Researcher: The target is an O-acetyltransferase from Bacteroidota, possibly a single domain of it, and the binder is an 84-residue minibinder.

Target sequence: MKTGLVLSGGGARCIAHLGLLHGLEEMNIRPGVISGVSAGALIGALYAAGNSALKILEMVKEHSSFSVLKTVLSPVGLFSSAGIREVLRSAIPVDDFGALQIPLYVTATDLDSGVSATFSKGPLFETVVSSTAVPGIFQPVNINGLYYVDGGVLDNLPASCIRDKCDKLIGSHVNKLYPHKPKKWGRLEVMEKCFHLAIGHTVLINSLLCDVFVEPYLGGYTMFETKYADKIFEAGYLAVMEKRETIASWNQSS

Starting binder: GKEEYQAMIKVIEIFIRGSMKLLKEAKNSKVYKVLFDLIMESITEYKYLYEKMFEGDEEMAKEARKKLDPIADEALEDLERESN

Structure prediction before any mutation:
């Protein structure tokens, strides 16, 4: 039985993915395929390279002193672009999808054509960086002559690209946002609201592809507050452990 | 600058077109009705939001309407035909 794992974007909230991964490790479940978007792609790459959830948590805490761009639209509020490249280089010796221990799929948005693009081969690092390039904050990333922005624009839970590559699929969504009305509609507030609307659409559809859907409550933590790393981690861990009996049942079918 | 505004207008176009594509791909699923209602409301919200984004900058508001109104209006017309 092969387990797939989908990791949503969510900036610093993506530390909850590590709590989920730690819970899976305690259950002796190793994903056979991973799909990720934005900061979820970063965590997916680090894990697919063979790092444990706790080791990745230590790396995130060590690098959390990098400036986080000031924005409510940054699902990658965990690192700057330079910080993302540094973490990848320090933790992954070979810049190629083919060198990963677990097959990884990274979703970005092709800005010119306006469709999702999924990467699973070739150079890894710039693909992960392109998946994190939030429009209006980061410049689009050029890969082979095409420009890409954050994959969460069109798909913040990219389950479909790995649904047929696993028997059971776990979706980890850490970016459930709670409505609030800003005092003024500036450019950043408009883009944030647009992301909220789009996330609601794509997560609804893609969550139904998942055999287990894990969505921890993270409303008390902003995407910019890495000082709560241990509590965000714990929330993800507790959320997957609530599904422990369902997940354990997958190995007990006759 | 102007390039930043153009990129934001393009991204809103992508939100609208992406929502309609998602709906078409979901047409025969049991969630279609729920998604249809959400997307219709969202397209209406996108129109409101791109007007607000350039409030006080009439030149950019005019450009946003010129590029986005045809796209948003066509999407809403398509959705209204589907609801009848």

How does the binder sit?

Modeller: Its first two helices lie against a largely hydrophobic surface, mainly the target helix running through Met191, Cys194, Leu197, His201 and Ile205. Binder helix 1 also reaches the target loops bearing Leu111 and Pro135, while helix 2 meets target Trp185. All structures and outcomes here come from computation, and none is a measurement.

Researcher: What happens with p.Phe15Met, in binder helix 1?

Modeller: The predicted effect is positive, and this design becomes the running best. Methionine keeps phenylalanine's contacts with target Val153, Cys194, Phe195 and Ala198. Elsewhere, binder Ile12 meets target Cys194, binder Val34 meets target Leu204, and binder Tyr46 gains a hydrogen bond to the target's Ala198 backbone. A flexible chain may fill this hydrophobic pocket more comfortably than a rigid ring, letting both helices settle.

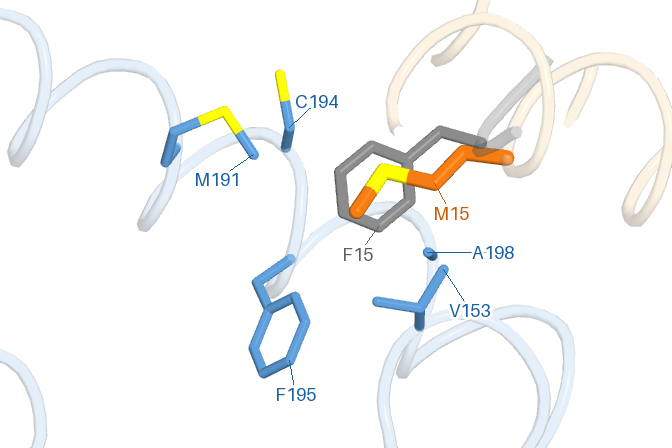
The p.Phe15Met site with target Val153, Met191, Cys194, Phe195 and Ala198, showing the old side chain in gray, the new in orange and target residues in blue. Only one of the repeated predictions is pictured each time, with dashes for its possible hydrogen bonds; the description keeps to bonds found in a majority of the models.

Researcher: And p.Tyr5Trp, near the start of that helix?

Modeller: Predicted binding is about the same, so Tyr5 stays. Either ring rests against target Arg187, and the larger one finds no additional partner.

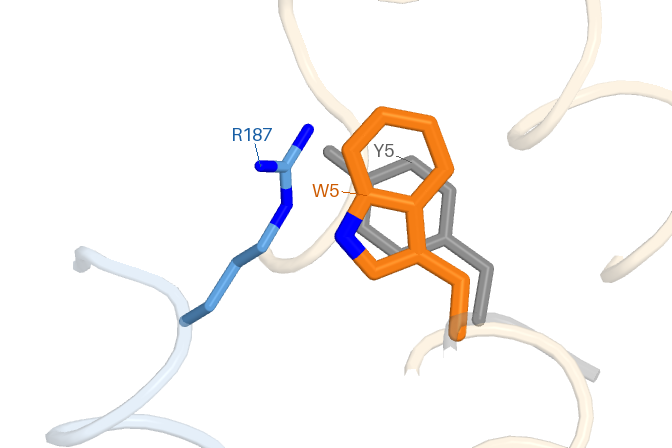
The p.Tyr5Trp edit beside target Arg187.

Researcher: What does p.Met53Leu do in helix 2?

Modeller: Its predicted effect is neutral, and it is not kept. Leucine, similarly hydrophobic, touches target Arg187 and Val190 as methionine does. A salt bridge appears between binder Glu45 and target Lys193, without evident benefit.

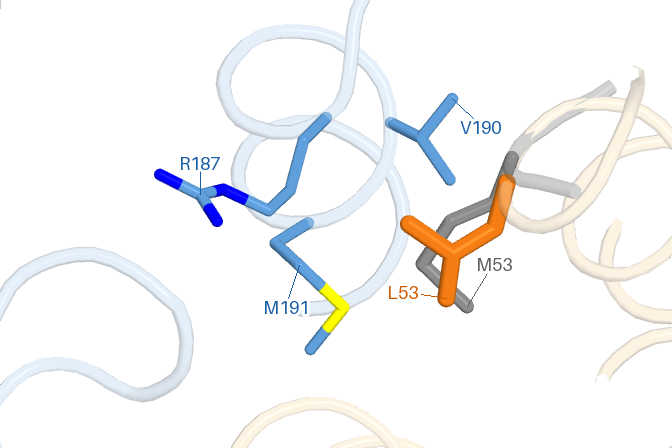
The p.Met53Leu edit with target Arg187, Val190 and Met191.

Researcher: How about p.Glu4Asp + p.Ile14Glu + p.Glu45Asp, across helices 1 and 2?

Modeller: That design is far less likely to bind, by the model, and is dropped. In the running best, Glu4 forms a salt bridge with target Arg187, Ile14 nestles against target Leu111, Gly114 and Leu154, and Glu45 lies along target Leu197. The variant cannot be placed reliably, so its contacts are unknown. Shortening two acidic side chains could matter, as could charging a hydrophobic site, but this design cannot separate them.

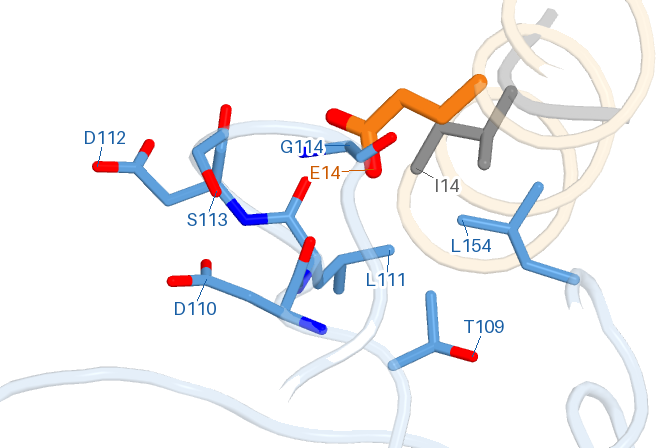
The p.Ile14Glu edit laid onto the earlier pose, near target Leu111, Gly114 and Leu154.

Researcher: What follows from p.Tyr46Gln, in helix 2?

Modeller: Predicted binding is much weaker, so Tyr46 remains. Tyrosine covers target Cys194 and Leu197 while hydrogen bonding to the backbone of target Ala198. With glutamine, no dependable binding arrangement emerges. It can form hydrogen bonds too, but probably lacks the reach and broad nonpolar face needed here.

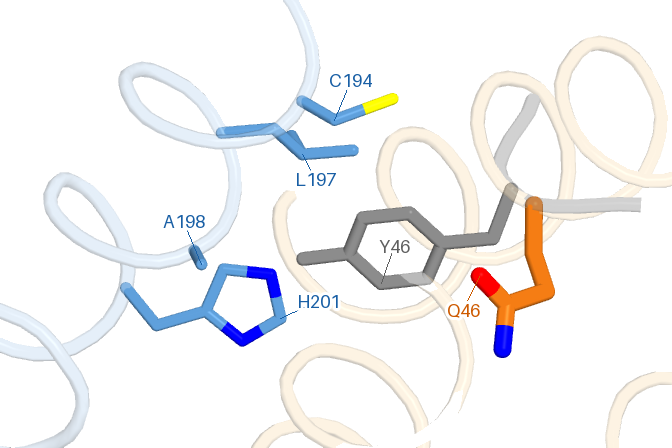
The p.Tyr46Gln edit with target Cys194, Leu197, Ala198 and His201.

Researcher: And p.Ile14Glu by itself?

Modeller: The predicted effect is strongly negative, and the edit is discarded. Isoleucine's fit against target Leu111, Gly114 and Leu154 gives way to an uncertain placement of the binder. Burying a carboxylate among leucines is presumably costly. This edit alone is enough for a loss like the triple's, though that does not show the two aspartates are harmless.

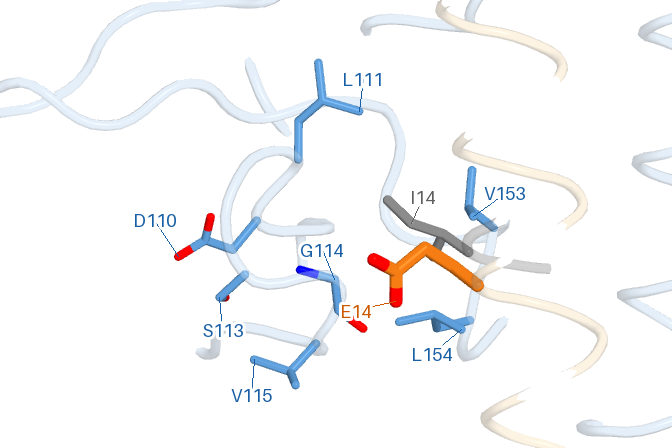
The lone p.Ile14Glu edit superposed on the earlier pose, with target Leu111, Gly114, Val153 and Leu154.

Researcher: Where does p.Ser42Leu, in helix 2, lead?

Modeller: To much weaker predicted binding, so serine stays. Ser42 touches target Leu197 and hydrogen bonds to target His201. Leucine touches both, plus target Ala198, but cannot make that bond. Binder Val11, Ile12 and Met15 also lose contact with target Val153, Cys194 and Ala198, respectively. The extra bulk may wedge helix 1 away from the surface.

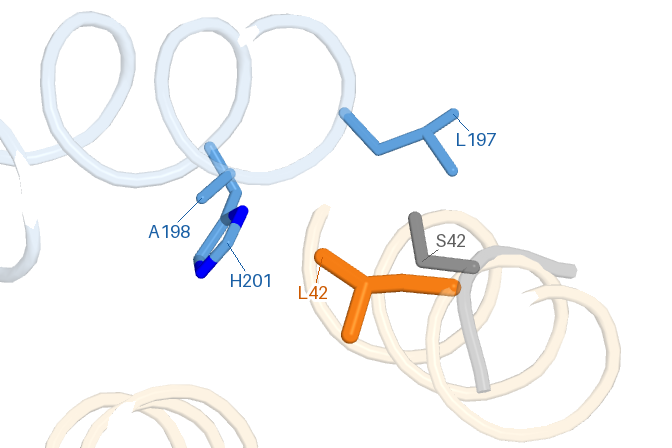
The p.Ser42Leu edit among target Leu197, Ala198 and His201.

Researcher: What about p.Glu63Ile, in helix 3?

Modeller: By the model, this design is more likely to bind, and it becomes the running best. Neither residue has a lasting contact with the target. Elsewhere, binder Ala26 now meets target Ile205, and binder Val31 meets target Leu204. An indirect adjustment of the fold is possible, but the contacts do not reveal how.

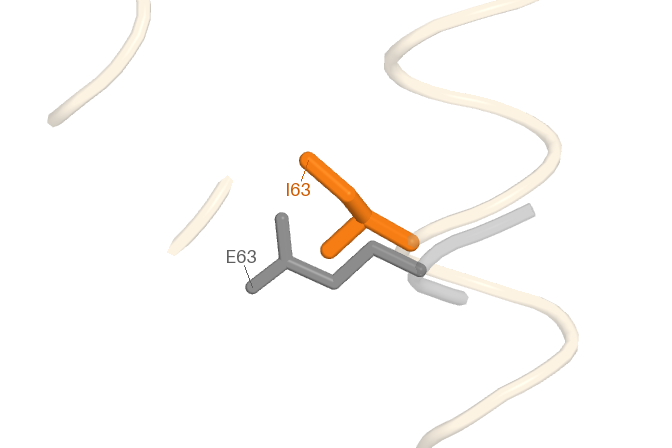
The p.Glu63Ile edit, with no target residue near enough to draw.

Researcher: How does p.Leu35His fare, in helix 2?

Modeller: Predicted binding is weaker, and Leu35 is retained. Leucine fits against target His201, Leu204 and Ile205. Histidine adds a hydrogen bond to the target's His201 backbone but gives up Leu204. Binder Leu22 also loses target His201 and Ile205, and binder Ser42 loses target Leu197. The new bond apparently cannot repay the disrupted hydrophobic packing.

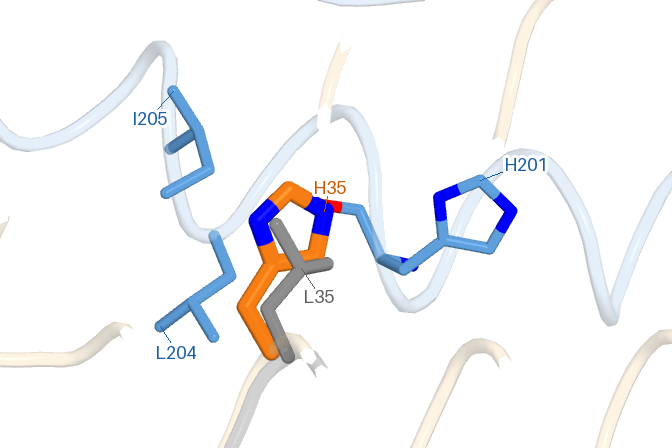
The p.Leu35His edit with target His201, Leu204 and Ile205.

Researcher: And the charge reversal p.Glu80Lys, in helix 3?

Modeller: The design is about as likely to bind, by the model, so the running best stands. Neither side chain engages the target consistently, which may explain the tolerance. A hydrogen bond appears between binder Glu4 and target Gln139, to no clear advantage.

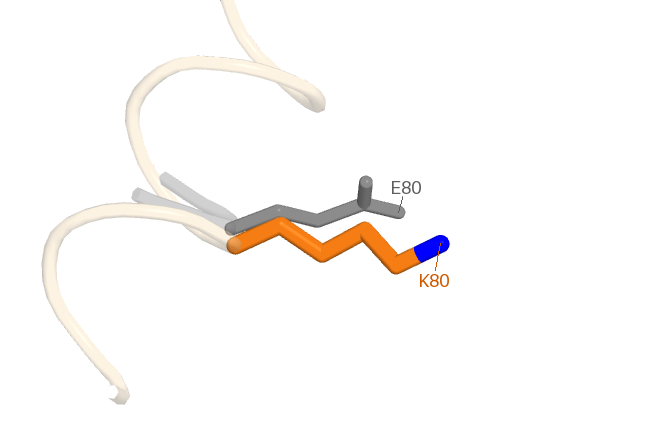
The p.Glu80Lys edit, with no target residue within drawing range.

Researcher: What comes of p.Val31Glu, in the loop between helices 1 and 2?

Modeller: A large negative predicted effect, so it is left behind. Valine sits against target Leu204 and Leu208, whereas glutamate touches Ile205 instead. Binder Ile12, Ala26 and Met53 also lose target Met191, Ile205 and Arg187, respectively. A charge seems ill suited to this nonpolar patch, and the disturbance extends across the interface.

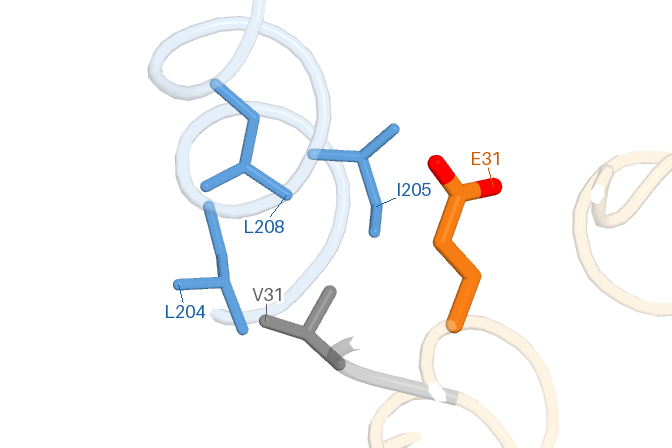
The p.Val31Glu edit near target Leu204, Ile205 and Leu208.

Researcher: What about p.Ala26Leu, late in helix 1?

Modeller: That makes the design less likely to bind, by the model, and alanine is kept. Both residues touch target Ile205, but with leucine present, binder Val31 trades target Leu204 for Ile205. The larger side chain may nudge the loop out of position without finding a new partner itself.

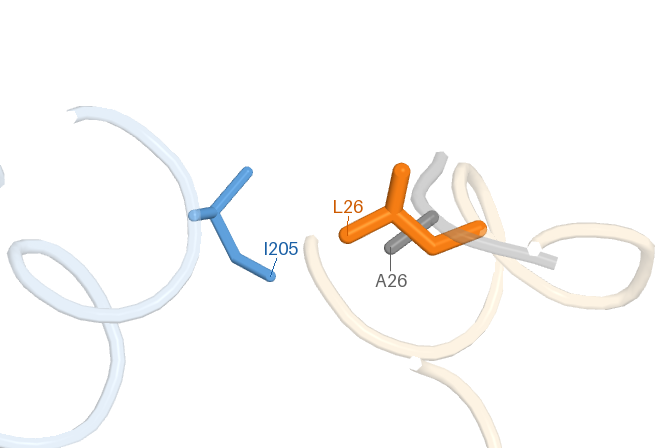
The p.Ala26Leu edit beside target Ile205.

Researcher: And p.Asn28Lys + p.Lys66Asp + p.Ala72Val, the first in that loop and the others in helix 3?

Modeller: Predicted binding is stronger, and all three carry forward into the running best. None of these positions holds a steady target contact before or after. Binder Ser19, already hydrogen bonded to target His201, now also packs against it. That hardly explains the gain, and no single edit can be credited.

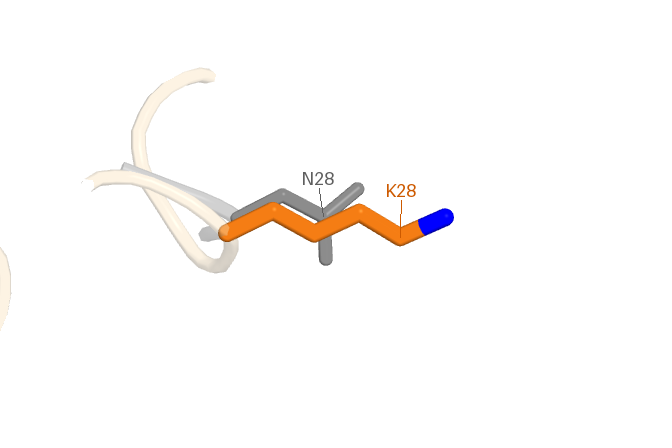
The p.Asn28Lys edit, with no target residue close enough to show.

Researcher: What is the effect of p.Glu45His, in helix 2?

Modeller: It is predicted to be negative, so Glu45 stays. Glutamate lies along target Leu197, which histidine only grazes. Losing the negative charge near target Lys193 might contribute, although that salt bridge appears only in some designs.

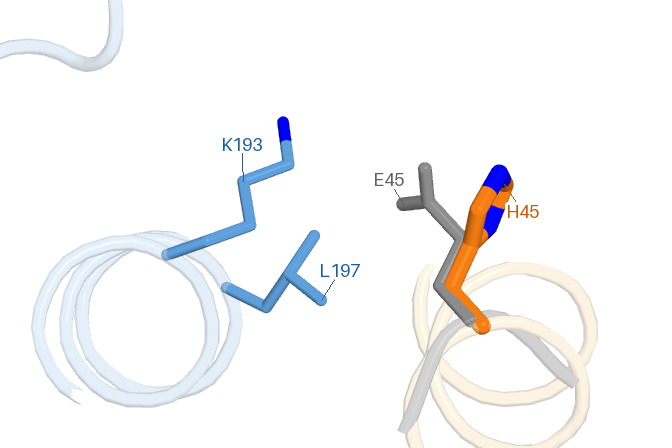
The p.Glu45His edit with target Lys193 and Leu197.

Researcher: And p.Tyr48Phe, a turn further along?

Modeller: Predicted binding is essentially unchanged, and the edit is not adopted. Both rings lean on target Trp185, suggesting the hydroxyl is dispensable. Binder Glu45 again pairs with target Lys193, and again no gain follows.

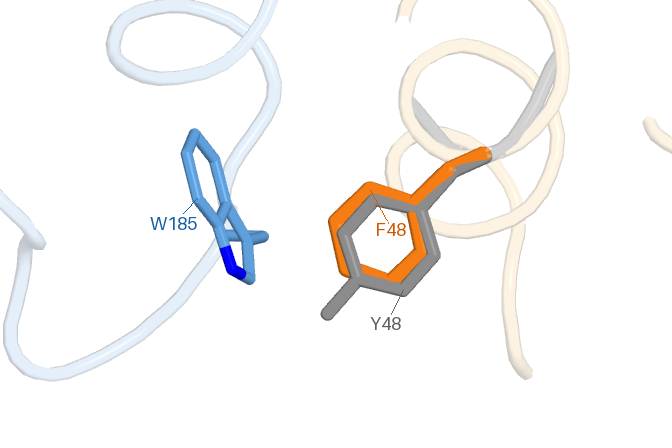
The p.Tyr48Phe edit against target Trp185.

Researcher: How does p.Glu45Asp + p.Leu49Met + p.Phe54Trp turn out, all in helix 2?

Modeller: The model makes it much less likely to bind, so none is kept. Aspartate scarcely reaches target Leu197, where glutamate rests. Methionine preserves Leu49's contacts with target Trp185, Val190 and Lys193 but loses Cys194. Tryptophan brushes target Arg187, whereas Phe54 has no regular target partner. Binder Met53 also loses target Met191. Looser packing along this helix is a plausible cause, but the blame cannot be divided among the edits.

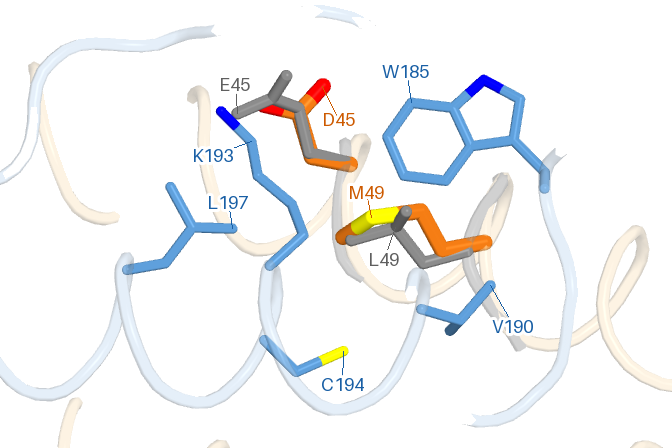
The p.Leu49Met + p.Glu45Asp edits with target Trp185, Val190, Lys193, Cys194 and Leu197.

Researcher: What happens with p.Leu22Arg, in helix 1?

Modeller: The predicted effect is negative, and leucine stays. Leu22 fits against target His201, Thr202 and Ile205. Arginine keeps only Thr202 of these and reaches over to hydrogen bond with the target's Leu154 backbone. As at binder position 35, a polar bond seems a poor exchange for hydrophobic contact.

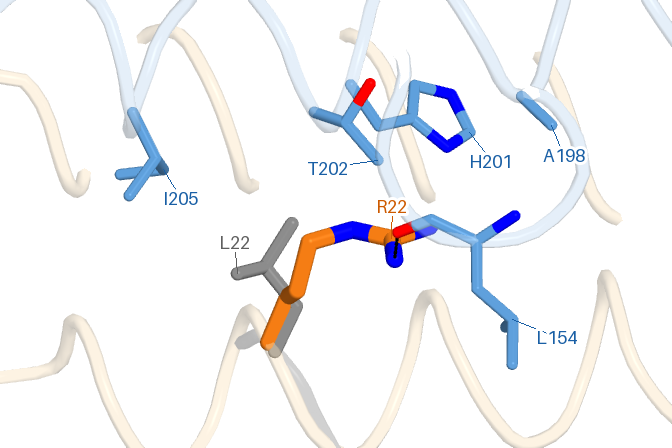
The p.Leu22Arg edit with target Leu154, Ala198, His201, Thr202 and Ile205.

Researcher: Which design is best overall?

Modeller: The one carrying p.Phe15Met + p.Asn28Lys + p.Glu63Ile + p.Lys66Asp + p.Ala72Val. Its predicted binding is far stronger than the starting design's, and its interface is modelled with confidence.

Final binder: GKEEYQAMIKVIEIMIRGSMKLLKEAKKSKVYKVLFDLIMESITEYKYLYEKMFEGDEEMAKIARDKLDPIVDEALEDLERESN

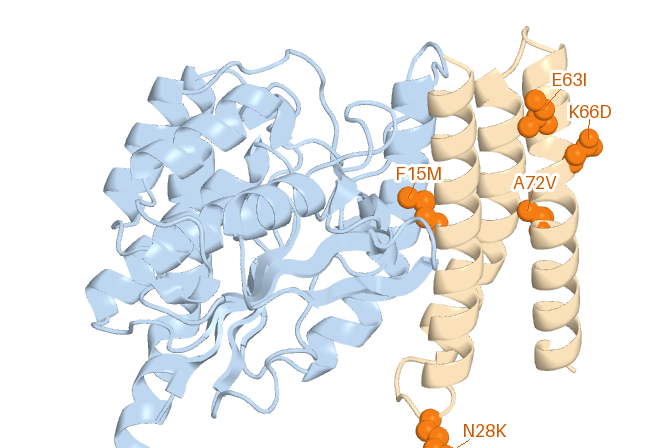
The whole final complex, with the target pale blue, the binder pale orange and side chains differing from the start as orange spheres.

Researcher: What does this target want from a binder?

Modeller: The predictions favor closely fitted hydrophobic side chains. On the binder, that means Ile14 against target Leu111 and Leu154, flexible Met15 in the pocket by target Val153 and Phe195, and Leu22, Val31 and Leu35 over the target's stretch from His201 to Leu208. They also favor Tyr46, which combines a ring with a hydrogen bond to the target backbone, small Ser42 bonding to target His201, compact Ala26 by target Ile205, and Glu45 along target Leu197.

Binder positions 5, 48 and 53 tolerate the similar side chains tried, and edits away from the interface can help for reasons that remain unclear. The predictions argue against charged or polar replacements at binder positions 14, 22, 31 and 35, losing the tyrosine at 46, and extra bulk at 26 or 42. A new hydrogen bond is not expected to help when it costs the packing around it.